A nanobody against the helix and strand surface of RuvC

The surface of bacterial RuvC considered here lies where an alpha helix runs alongside a group of beta strands. It offers a binder aliphatic and aromatic side chains, a methionine, several polar and charged groups, and stretches of exposed backbone. RuvC is the endonuclease that resolves Holliday junctions during DNA recombination.

The target sequence is: MIVLGIDPGLATVGYGVVSCDEKTRLQLIDYGTILTEAREQFPIRLKQISHGITQLIEMYSPDCVAFEELFFNKNVKTAINVAQARGAALVAASEKTEELYEYTPLQIKQAVVGYGRADKNQVQIMVKTLLSLKEIPKPDDAADAVAVAICHAHSAHTAGILNTKIK

The starting nanobody is: DVQLVESGGGLVQAGGSLRLSCAASGFTFSDYSVYWGRQAPGKGREWVSGISEKGDENAYASSVKGRFTISRDNAKNTLYLQMNNLKPEDTALYYCARKTSDDEPPLYIYWGQGTQVTVSS

Backbone model:
Amino acid sequence: MIVLGIDPGLATVGYGVVSCDEKTRLQLIDYGTILTEAREQFPIRLKQISHGITQLIEMYSPDCVAFEELFFNKNVKTAINVAQARGAALVAASEKTEELYEYTPLQIKQAVVGYGRADKNQVQIMVKTLLSLKEIPKPDDAADAVAVAICHAHSAHTAGILNTKIK
Amino acid sequence: DVQLVESGGGLVQAGGSLRLSCAASGFTFSDYSVYWGRQAPGKGREWVSGISEKGDENAYASSVKGRFTISRDNAKNTLYLQMNNLKPEDTALYYCARKTSDDEPPLYIYWGQGTQVTVSS
Repeated sequence: MIVLGIDPGLATVGYGVVSCDEKTRLQLIDYGTILTEAREQFPIRLKQISHGITQLIEMYSPDCVAFEELFFNKNVKTAINVAQARGAALVAASEKTEELYEYTPLQIKQAVVGYGRADKNQVQIMVKTLLSLKEIPKPDDAADAVAVAICHAHSAHTAGILNTKIK
Repeated sequence: DVQLVESGGGLVQAGGSLRLSCAASGFTFSDYSVYWGRQAPGKGREWVSGISEKGDENAYASSVKGRFTISRDNAKNTLYLQMNNLKPEDTALYYCARKTSDDEPPLYIYWGQGTQVTVSS
């Protein structure tokens, strides 16, 4: 099973590609970011995100795409922009597959660290450990997206107790 | 311009072997992870294998693990795929790919045109 994990954002969309075999062994396939520049027109930035997601799905043929759920924050303008960027990514992914899933930060922390109140550093350290990496993936957005992919791989293996498929 | 040119495809009987090559030009090959993919007739693209910049990390699709070996020669700007114990279901157009780096927005994937592998039973 190949999982594409997505950490949504406007300037930076993190992605991580992880495989999980029937023995629950995890393998890191790839990670990185889709970058858009603030000086670009907003609709063009959304097109770049959509195209980037399409390219990743064409390259890795993932069985599942897993998104981090948006967490509410007090900056309304930033939240709206990130939601629109996430929407562009979702539309692009939905053109290729119905296997779309989402996870809250709490769910990701619980699945990766075993503790829902884990901080970001603890999550990143556990990503490195679970994938037997030499270093924590950089940038943080890519590491976060890898964590989303691991979360889905663990959740799918435990028979979907979280009911996380996007409806 | 970025160019990826595959060679080494052909017709082979089941159980046989082939070695594919991908000649890279137009970029600093040693700075990029590179990948093999394939597309069987009437099917979508399938990721096959990837290898890190230095060649010290690699990964394989479950369908080819243990049969295929990815390698690279950075001095020759060439990516390789050694394919052993070939099966009819390995019949496909095989292509190499490279994506843009994190400092090259927007994200884009450069594909080769591919080399045909046909495995007869």

Every structure here is computed, and every statement about binding is inferred from those models without any measurement. Residues are numbered sequentially along each chain, not by an antibody scheme.

In the starting model, the nanobody's CDR3 loop lies across both helix and strands, while its Tyr35 in CDR1 hydrogen-bonds to target Asp30. CDR2 reaches target Gln27 and Lys134, and the framework residues Arg45, Trp47 and Trp111 also meet RuvC. Each variant is made from the best design so far and compared with it, and all mutations are in the nanobody.

The first variant is Lys99→Asn/Leu107→His, both in CDR3. Lys99 forms a salt bridge with target Asp30 and lies against target Tyr15, to which it also hydrogen-bonds. Leu107 nestles among target Tyr15, Ile34, Gly52 and Leu56. The variant is a far poorer predicted binder and has no reliable bound arrangement. Asparagine removes a positive charge and histidine brings polarity to a largely nonpolar patch, so either could be responsible.

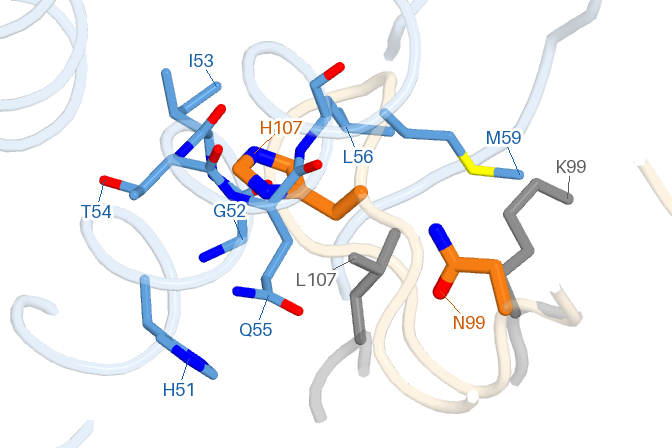
Lys99→Asn/Leu107→His is overlaid on the earlier pose near target His51, Gly52, Gln55, Leu56 and Met59, with old side chains gray, new ones orange and target residues blue. Only one of the repeated predictions is pictured each time, with dashes for its possible hydrogen bonds; the text counts only contacts that most of the models share.

Asp102→Gln/Leu107→Tyr changes the same leucine along with a CDR3 aspartate that only grazes target Gly32, Thr33, Leu35, Lys138 and Pro139. The pair is predicted to be damaging. Gln102 remains peripheral, while Tyr107 keeps the leucine's neighbors and adds a hydrogen bond to target Tyr15 and a backbone hydrogen bond with target Gln55. Nanobody Pro105 gains contact with target Glu37, but Lys99 no longer rests against Tyr15. The larger ring may disturb the local fit more than its hydrogen bonds repay.

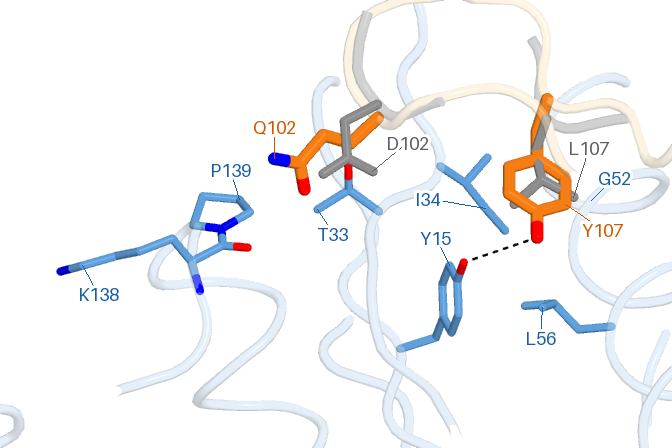
Asp102→Gln/Leu107→Tyr is shown with target Tyr15, Thr33, Ile34, Gly52, Leu56, Lys138 and Pro139.

In Asp102→Trp/Ile109→Ser, that peripheral aspartate changes together with a CDR3 isoleucine that rests on Gln55 and Met59 of the target helix. Predicted binding is much poorer, and the nanobody cannot be placed with confidence. Serine would cover less of the methionine and tryptophan may be hard to accommodate, but the two effects cannot be separated.

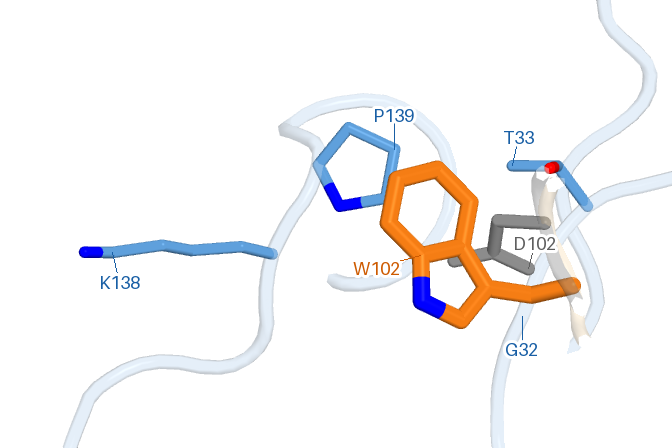
Asp102→Trp is shown beside target Gly32, Thr33, Lys138 and Pro139.

Lys99→Arg/Leu107→Gln replaces the partner of target Asp30 and the leucine lying between target Ile34 and Leu56. It is predicted to be severely damaging, leaving no dependable model of the complex. Keeping a positive charge at position 99 is therefore not enough in this pair. A polar amide probably suits the leucine's site badly, although the bulkier arginine may contribute.

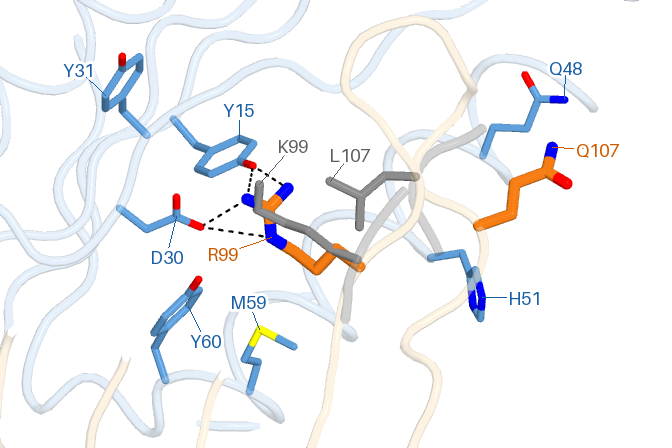
Lys99→Arg/Leu107→Gln is shown with target Tyr15, Asp30, Gln48, His51 and Met59.

Lys99→Tyr changes only the lysine that contacts target Asp30 and Tyr15. The result is a far poorer predicted binder whose position on RuvC is uncertain. Here the loss belongs to a single mutation. Tyrosine cannot form the salt bridge, and its rigid ring probably fits poorly where a flexible chain lay.

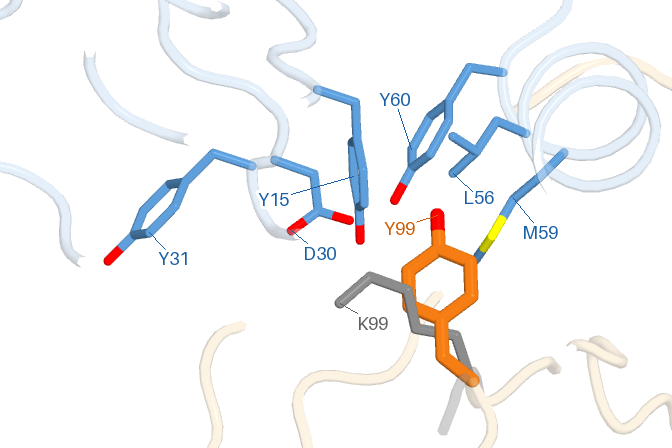
Lys99→Tyr is overlaid on the earlier pose among target Tyr15, Asp30, Tyr31, Leu56, Met59 and Tyr60.

Tyr108→Thr/Ile109→Val shrinks two adjacent CDR3 residues. The tyrosine only brushes target Gln55, whereas the isoleucine sits against Gln55 and Met59. The pair is predicted to be advantageous and gives the new best design so far. Thr108 lightly contacts target His51 and Gln55, and Val109 keeps the isoleucine's partners while adding a backbone hydrogen bond with Gln55. Elsewhere, Lys99 now meets target Met59, and Asp102 settles against target Gly32 and Thr33. Smaller side chains may let the loop sit closer, though neither mutation can be credited alone.

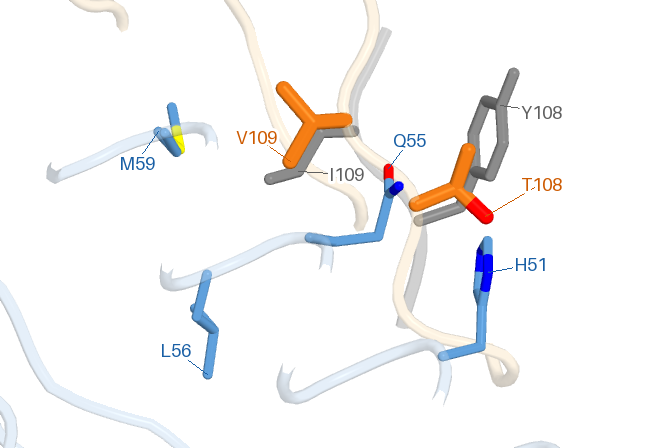
Tyr108→Thr/Ile109→Val is shown against target His51, Gln55, Leu56 and Met59.

With Thr108 and Val109 in place, Asp103→Ser removes a CDR3 charge that makes only glancing contact with target Leu35. The mutation is predicted to be tolerated, with no clear gain, and is not kept. Ser103 has no persistent contact with RuvC, which suggests that this side chain contributes little.

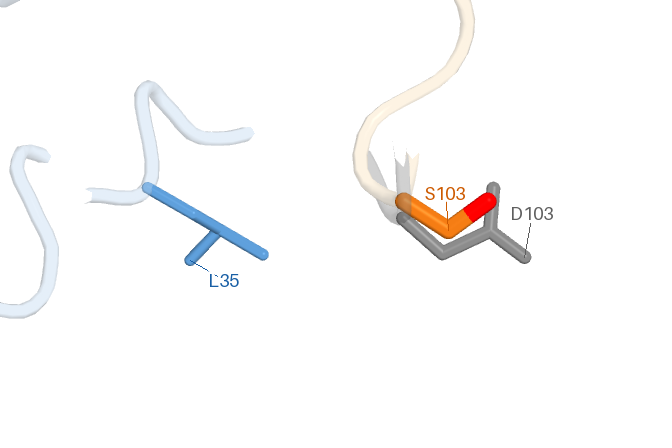
Asp103→Ser is shown near target Leu35.

Leu107→Ile exchanges one isomer for another at a position now surrounded by target Tyr15, Ile34, Gly52, Gln55 and Leu56. This variant is a poorer predicted binder. Isoleucine retains Ile34, Gly52 and Leu56 and gains a backbone hydrogen bond with target His51, but it loses the packing against Tyr15 and Gln55. Since both residues are hydrophobic and equal in size, the site appears sensitive to where the side chain branches.

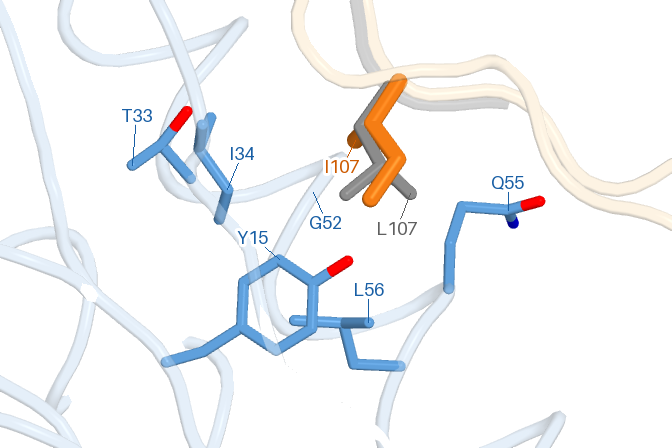
Leu107→Ile is shown among target Tyr15, Thr33, Ile34, Gly52, Gln55 and Leu56.

In CDR2, Ala59→Phe enlarges a residue that lies against Gln27 and Ile29 of a target strand. The change is predicted to be damaging. The ring contacts target Gln27 and Leu28, while the nanobody's framework Tyr60 loses its backbone hydrogen bond with Gln27 and its Asp102 loosens from target Gly32 and Thr33. The extra bulk seems to shift the nanobody on the strands.

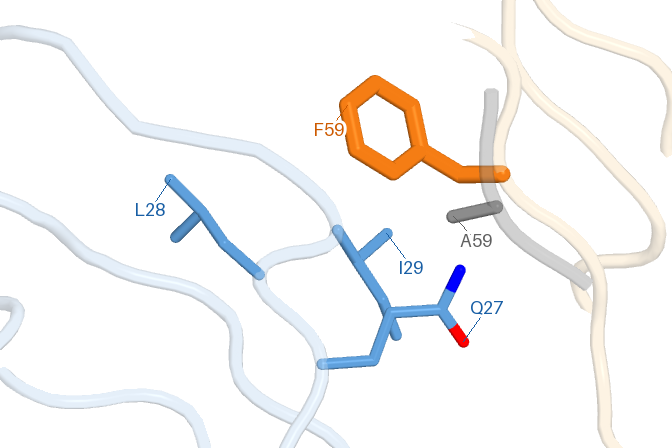
Ala59→Phe is shown beside target Gln27, Leu28 and Ile29.

Asn58→Tyr/Leu107→Thr alters a CDR2 asparagine that skims target Gln27, together with the leucine that spans target Tyr15, Ile34 and the helix. The variant is a much poorer predicted binder, with no trustworthy pose to inspect. Threonine is shorter and more polar than leucine and branches as isoleucine does, making it the likelier cause, but Tyr58 is not tested alone.

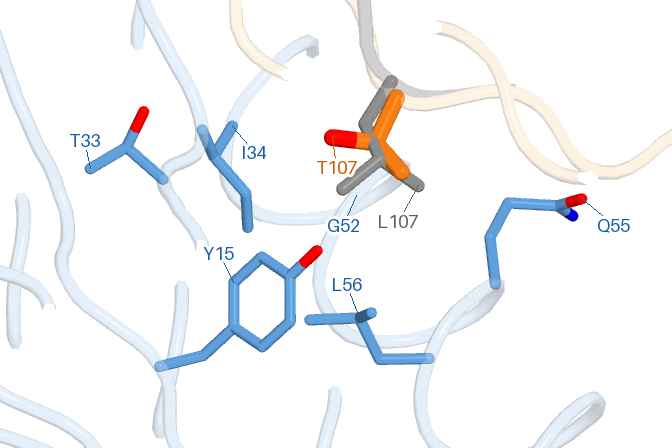
Leu107→Thr is shown with target Tyr15, Ile34, Gly52, Gln55 and Leu56.

Val109→Lys replaces the valine that covers target Gln55 and Met59 and shares a backbone hydrogen bond with the former. It is predicted to be strongly damaging, and no convincing complex emerges. A long, charged side chain is probably a poor substitute for compact hydrocarbon against the methionine, a reading consistent with the earlier variant containing Ser109.

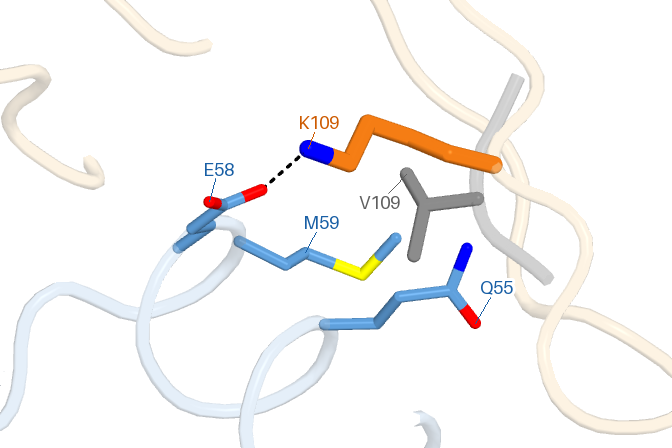
Val109→Lys is shown beside target Gln55, Glu58 and Met59.

Tyr35→Leu/Leu107→His changes the leucine between helix and strands and a CDR1 tyrosine, which hydrogen-bonds to target Asp30 and Tyr60 and leans on target Met59 and Tyr60. Predicted binding is far poorer. The nanobody's new Leu35 preserves the packing but has no hydroxyl for the hydrogen bonds, and His107 holds only target Ile34 and Gly52. Lys99 also loses its packing against target Tyr15, and Val109 its backbone bond with target Gln55. Both mutations plausibly share in the damage.

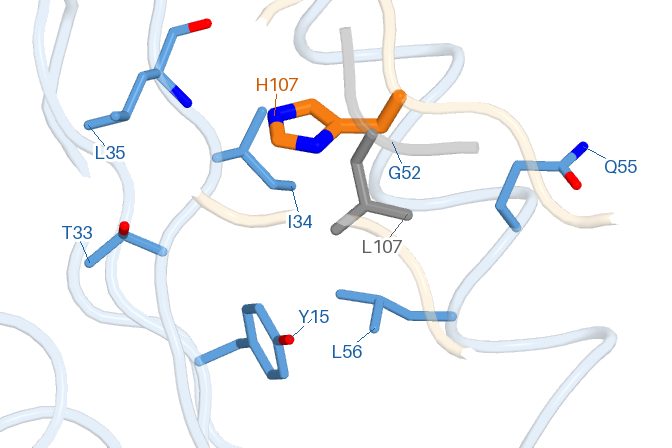
Leu107→His is shown among target Tyr15, Ile34, Leu35, Gly52, Gln55 and Leu56.

Pro106→Gly removes a CDR3 ring that rests on target Gln48. The variant is a better predicted binder and becomes the best design so far. Gly106 forms a hydrogen bond, backbone to backbone, with target Leu35. Unlike proline, glycine has an amide hydrogen and great conformational freedom, either of which could help the loop pair with the strand. Nanobody Thr108 also gains a hydrogen bond to target His51, and nanobody Tyr35 packs against target Asp30 while giving up its contacts with target Tyr60. Lys99 loses its packing against target Tyr15, so that contact appears dispensable.

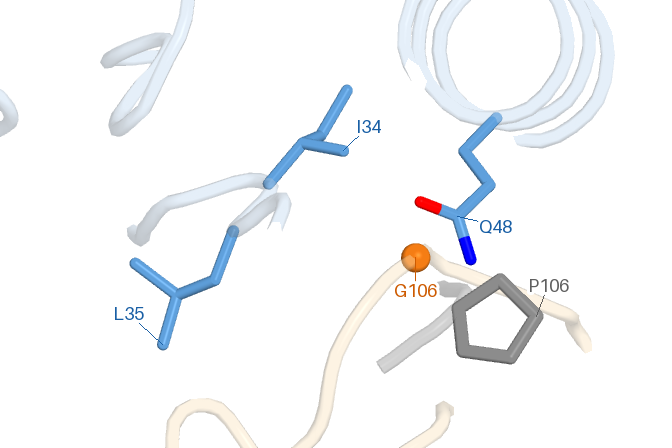
Pro106→Gly is shown with target Ile34, Leu35 and Gln48.

On the design carrying Gly106, Ser33→Asn lengthens a CDR1 residue that has no lasting contact with RuvC. The mutation is predicted to be neutral and is not carried forward. Asn33 just reaches target Asp30, while Lys99 loses its hydrogen bond to target Tyr15. These changes may be minor or may offset each other.

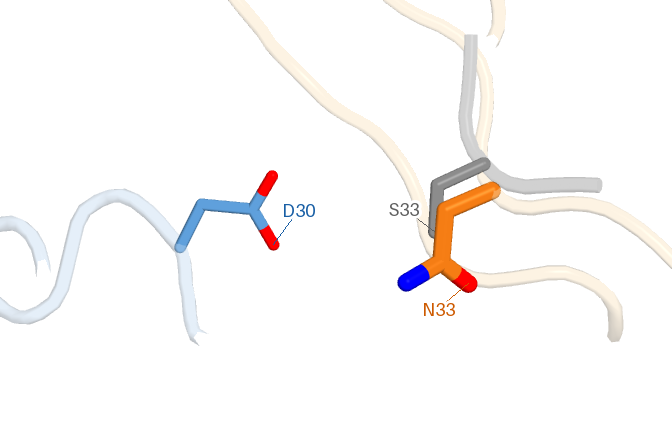
Ser33→Asn is shown near target Asp30.

Thr100→Ser/Asp102→Pro lies in CDR3, where the threonine has no stable partner on the target and the aspartate now only skirts target Tyr15, Gly32, Thr33 and Leu35. The pair is predicted to be advantageous, and both mutations join the best design so far. Ser100 still has no partner, and Pro102 lightly touches Thr33 and Leu35. Nanobody Tyr35 loses its packing against target Asp30, and Thr108 its hydrogen bond to target His51. The contacts do not explain the gain. Proline may steady a suitable loop shape, but its effect is not isolated.

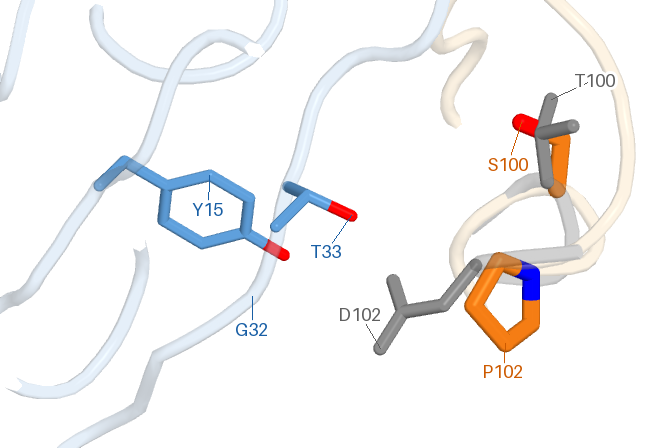
Thr100→Ser/Asp102→Pro is shown with target Tyr15, Gly32 and Thr33.

Ser52→Asn/Ser101→Ala changes one serine in CDR2 and one in CDR3, neither in regular contact with RuvC. The pair is predicted to be tolerated without benefit and is not retained. Neither new residue engages the target, which probably accounts for the unchanged result, although nanobody Tyr35 regains its packing against target Asp30.

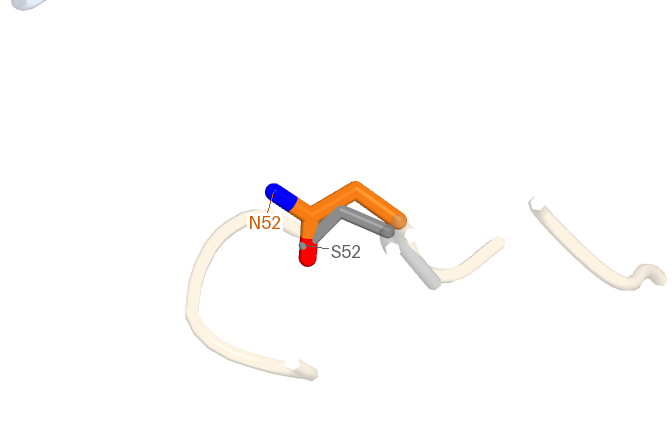
Ser52→Asn is shown with no target residue near enough to be drawn.

Lys99→Arg/Gly106→Glu replaces the lysine that pairs with target Asp30 and now lies against target Tyr15 and Met59, along with the glycine bonded to the backbone of target Leu35. This is a far poorer predicted binder, even though its contacts look plentiful. Arg99 keeps the salt bridge and packing and hydrogen-bonds to Tyr15. Glu106 meets target Gln48 and His51, hydrogen-bonding to the latter, and nanobody Asp56 gains a salt bridge with target Lys134. The backbone bond to Leu35 is gone, however. Its loss may matter more than the added contacts, though a cost from arginine cannot be excluded.

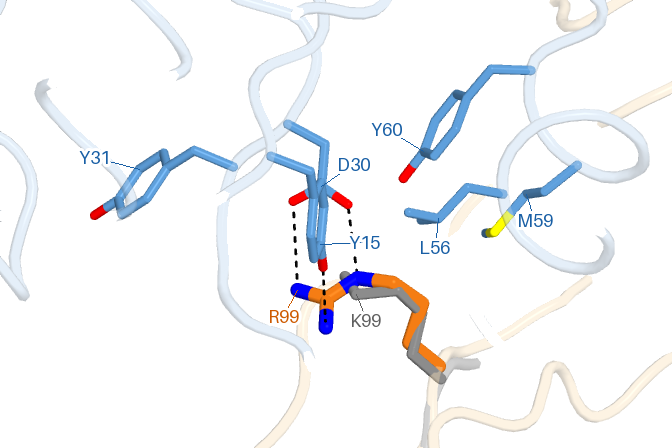
Lys99→Arg is shown among target Tyr15, Asp30, Tyr31, Leu56, Met59 and Tyr60.

The best design overall carries Thr100→Ser/Asp102→Pro/Pro106→Gly/Tyr108→Thr/Ile109→Val. It is a far better predicted binder than the starting nanobody, and its interface is modelled with confidence.

Its sequence is: DVQLVESGGGLVQAGGSLRLSCAASGFTFSDYSVYWGRQAPGKGREWVSGISEKGDENAYASSVKGRFTISRDNAKNTLYLQMNNLKPEDTALYYCARKSSPDEPGLTVYWGQGTQVTVSS

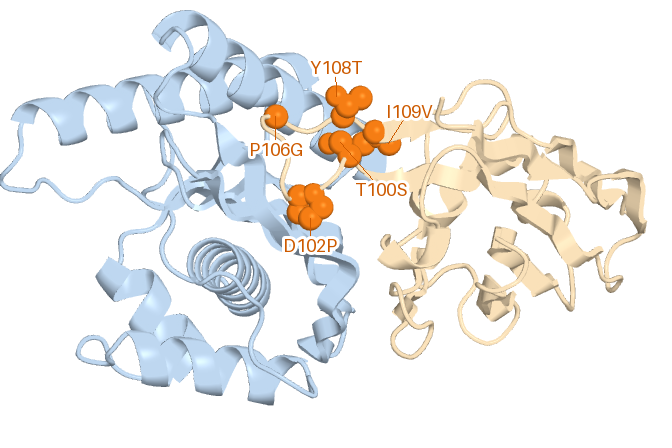
The final complex is shown with RuvC in pale blue, the nanobody in pale orange and the side chains that differ from the start as orange spheres.

On this surface of RuvC, the predictions favor a CDR3 that fits closely against both helix and strand. They favor lysine at nanobody position 99, pairing with target Asp30 and lying against target Tyr15 and Met59. At 107 they favor leucine, among target Tyr15, Ile34 and Leu56, where even isoleucine does less well. Glycine suits position 106, where it bonds to the backbone of target Leu35. At 109 the preference is for a compact hydrophobic residue against target Gln55 and Met59, best met by valine with threonine at 108.

Around this core, nanobody Tyr35 and Trp111 cover target Met59, and Trp47 lies against target Ile29 and Tyr60. Nanobody Arg45 and Tyr60 make backbone hydrogen bonds with target Ser61 and Gln27, respectively, although no variant tests these framework residues. Alanine is preferred to phenylalanine at nanobody position 59, and Ser100 and Pro102 are favored as a pair, while the mutations tried at 33, 52, 101 and 103 make little difference. The predictions argue against tyrosine at 99, polar or aromatic replacements at 107, lysine and probably serine at 109, and taking extra hydrogen bonds or salt bridges as sufficient evidence of a better fit.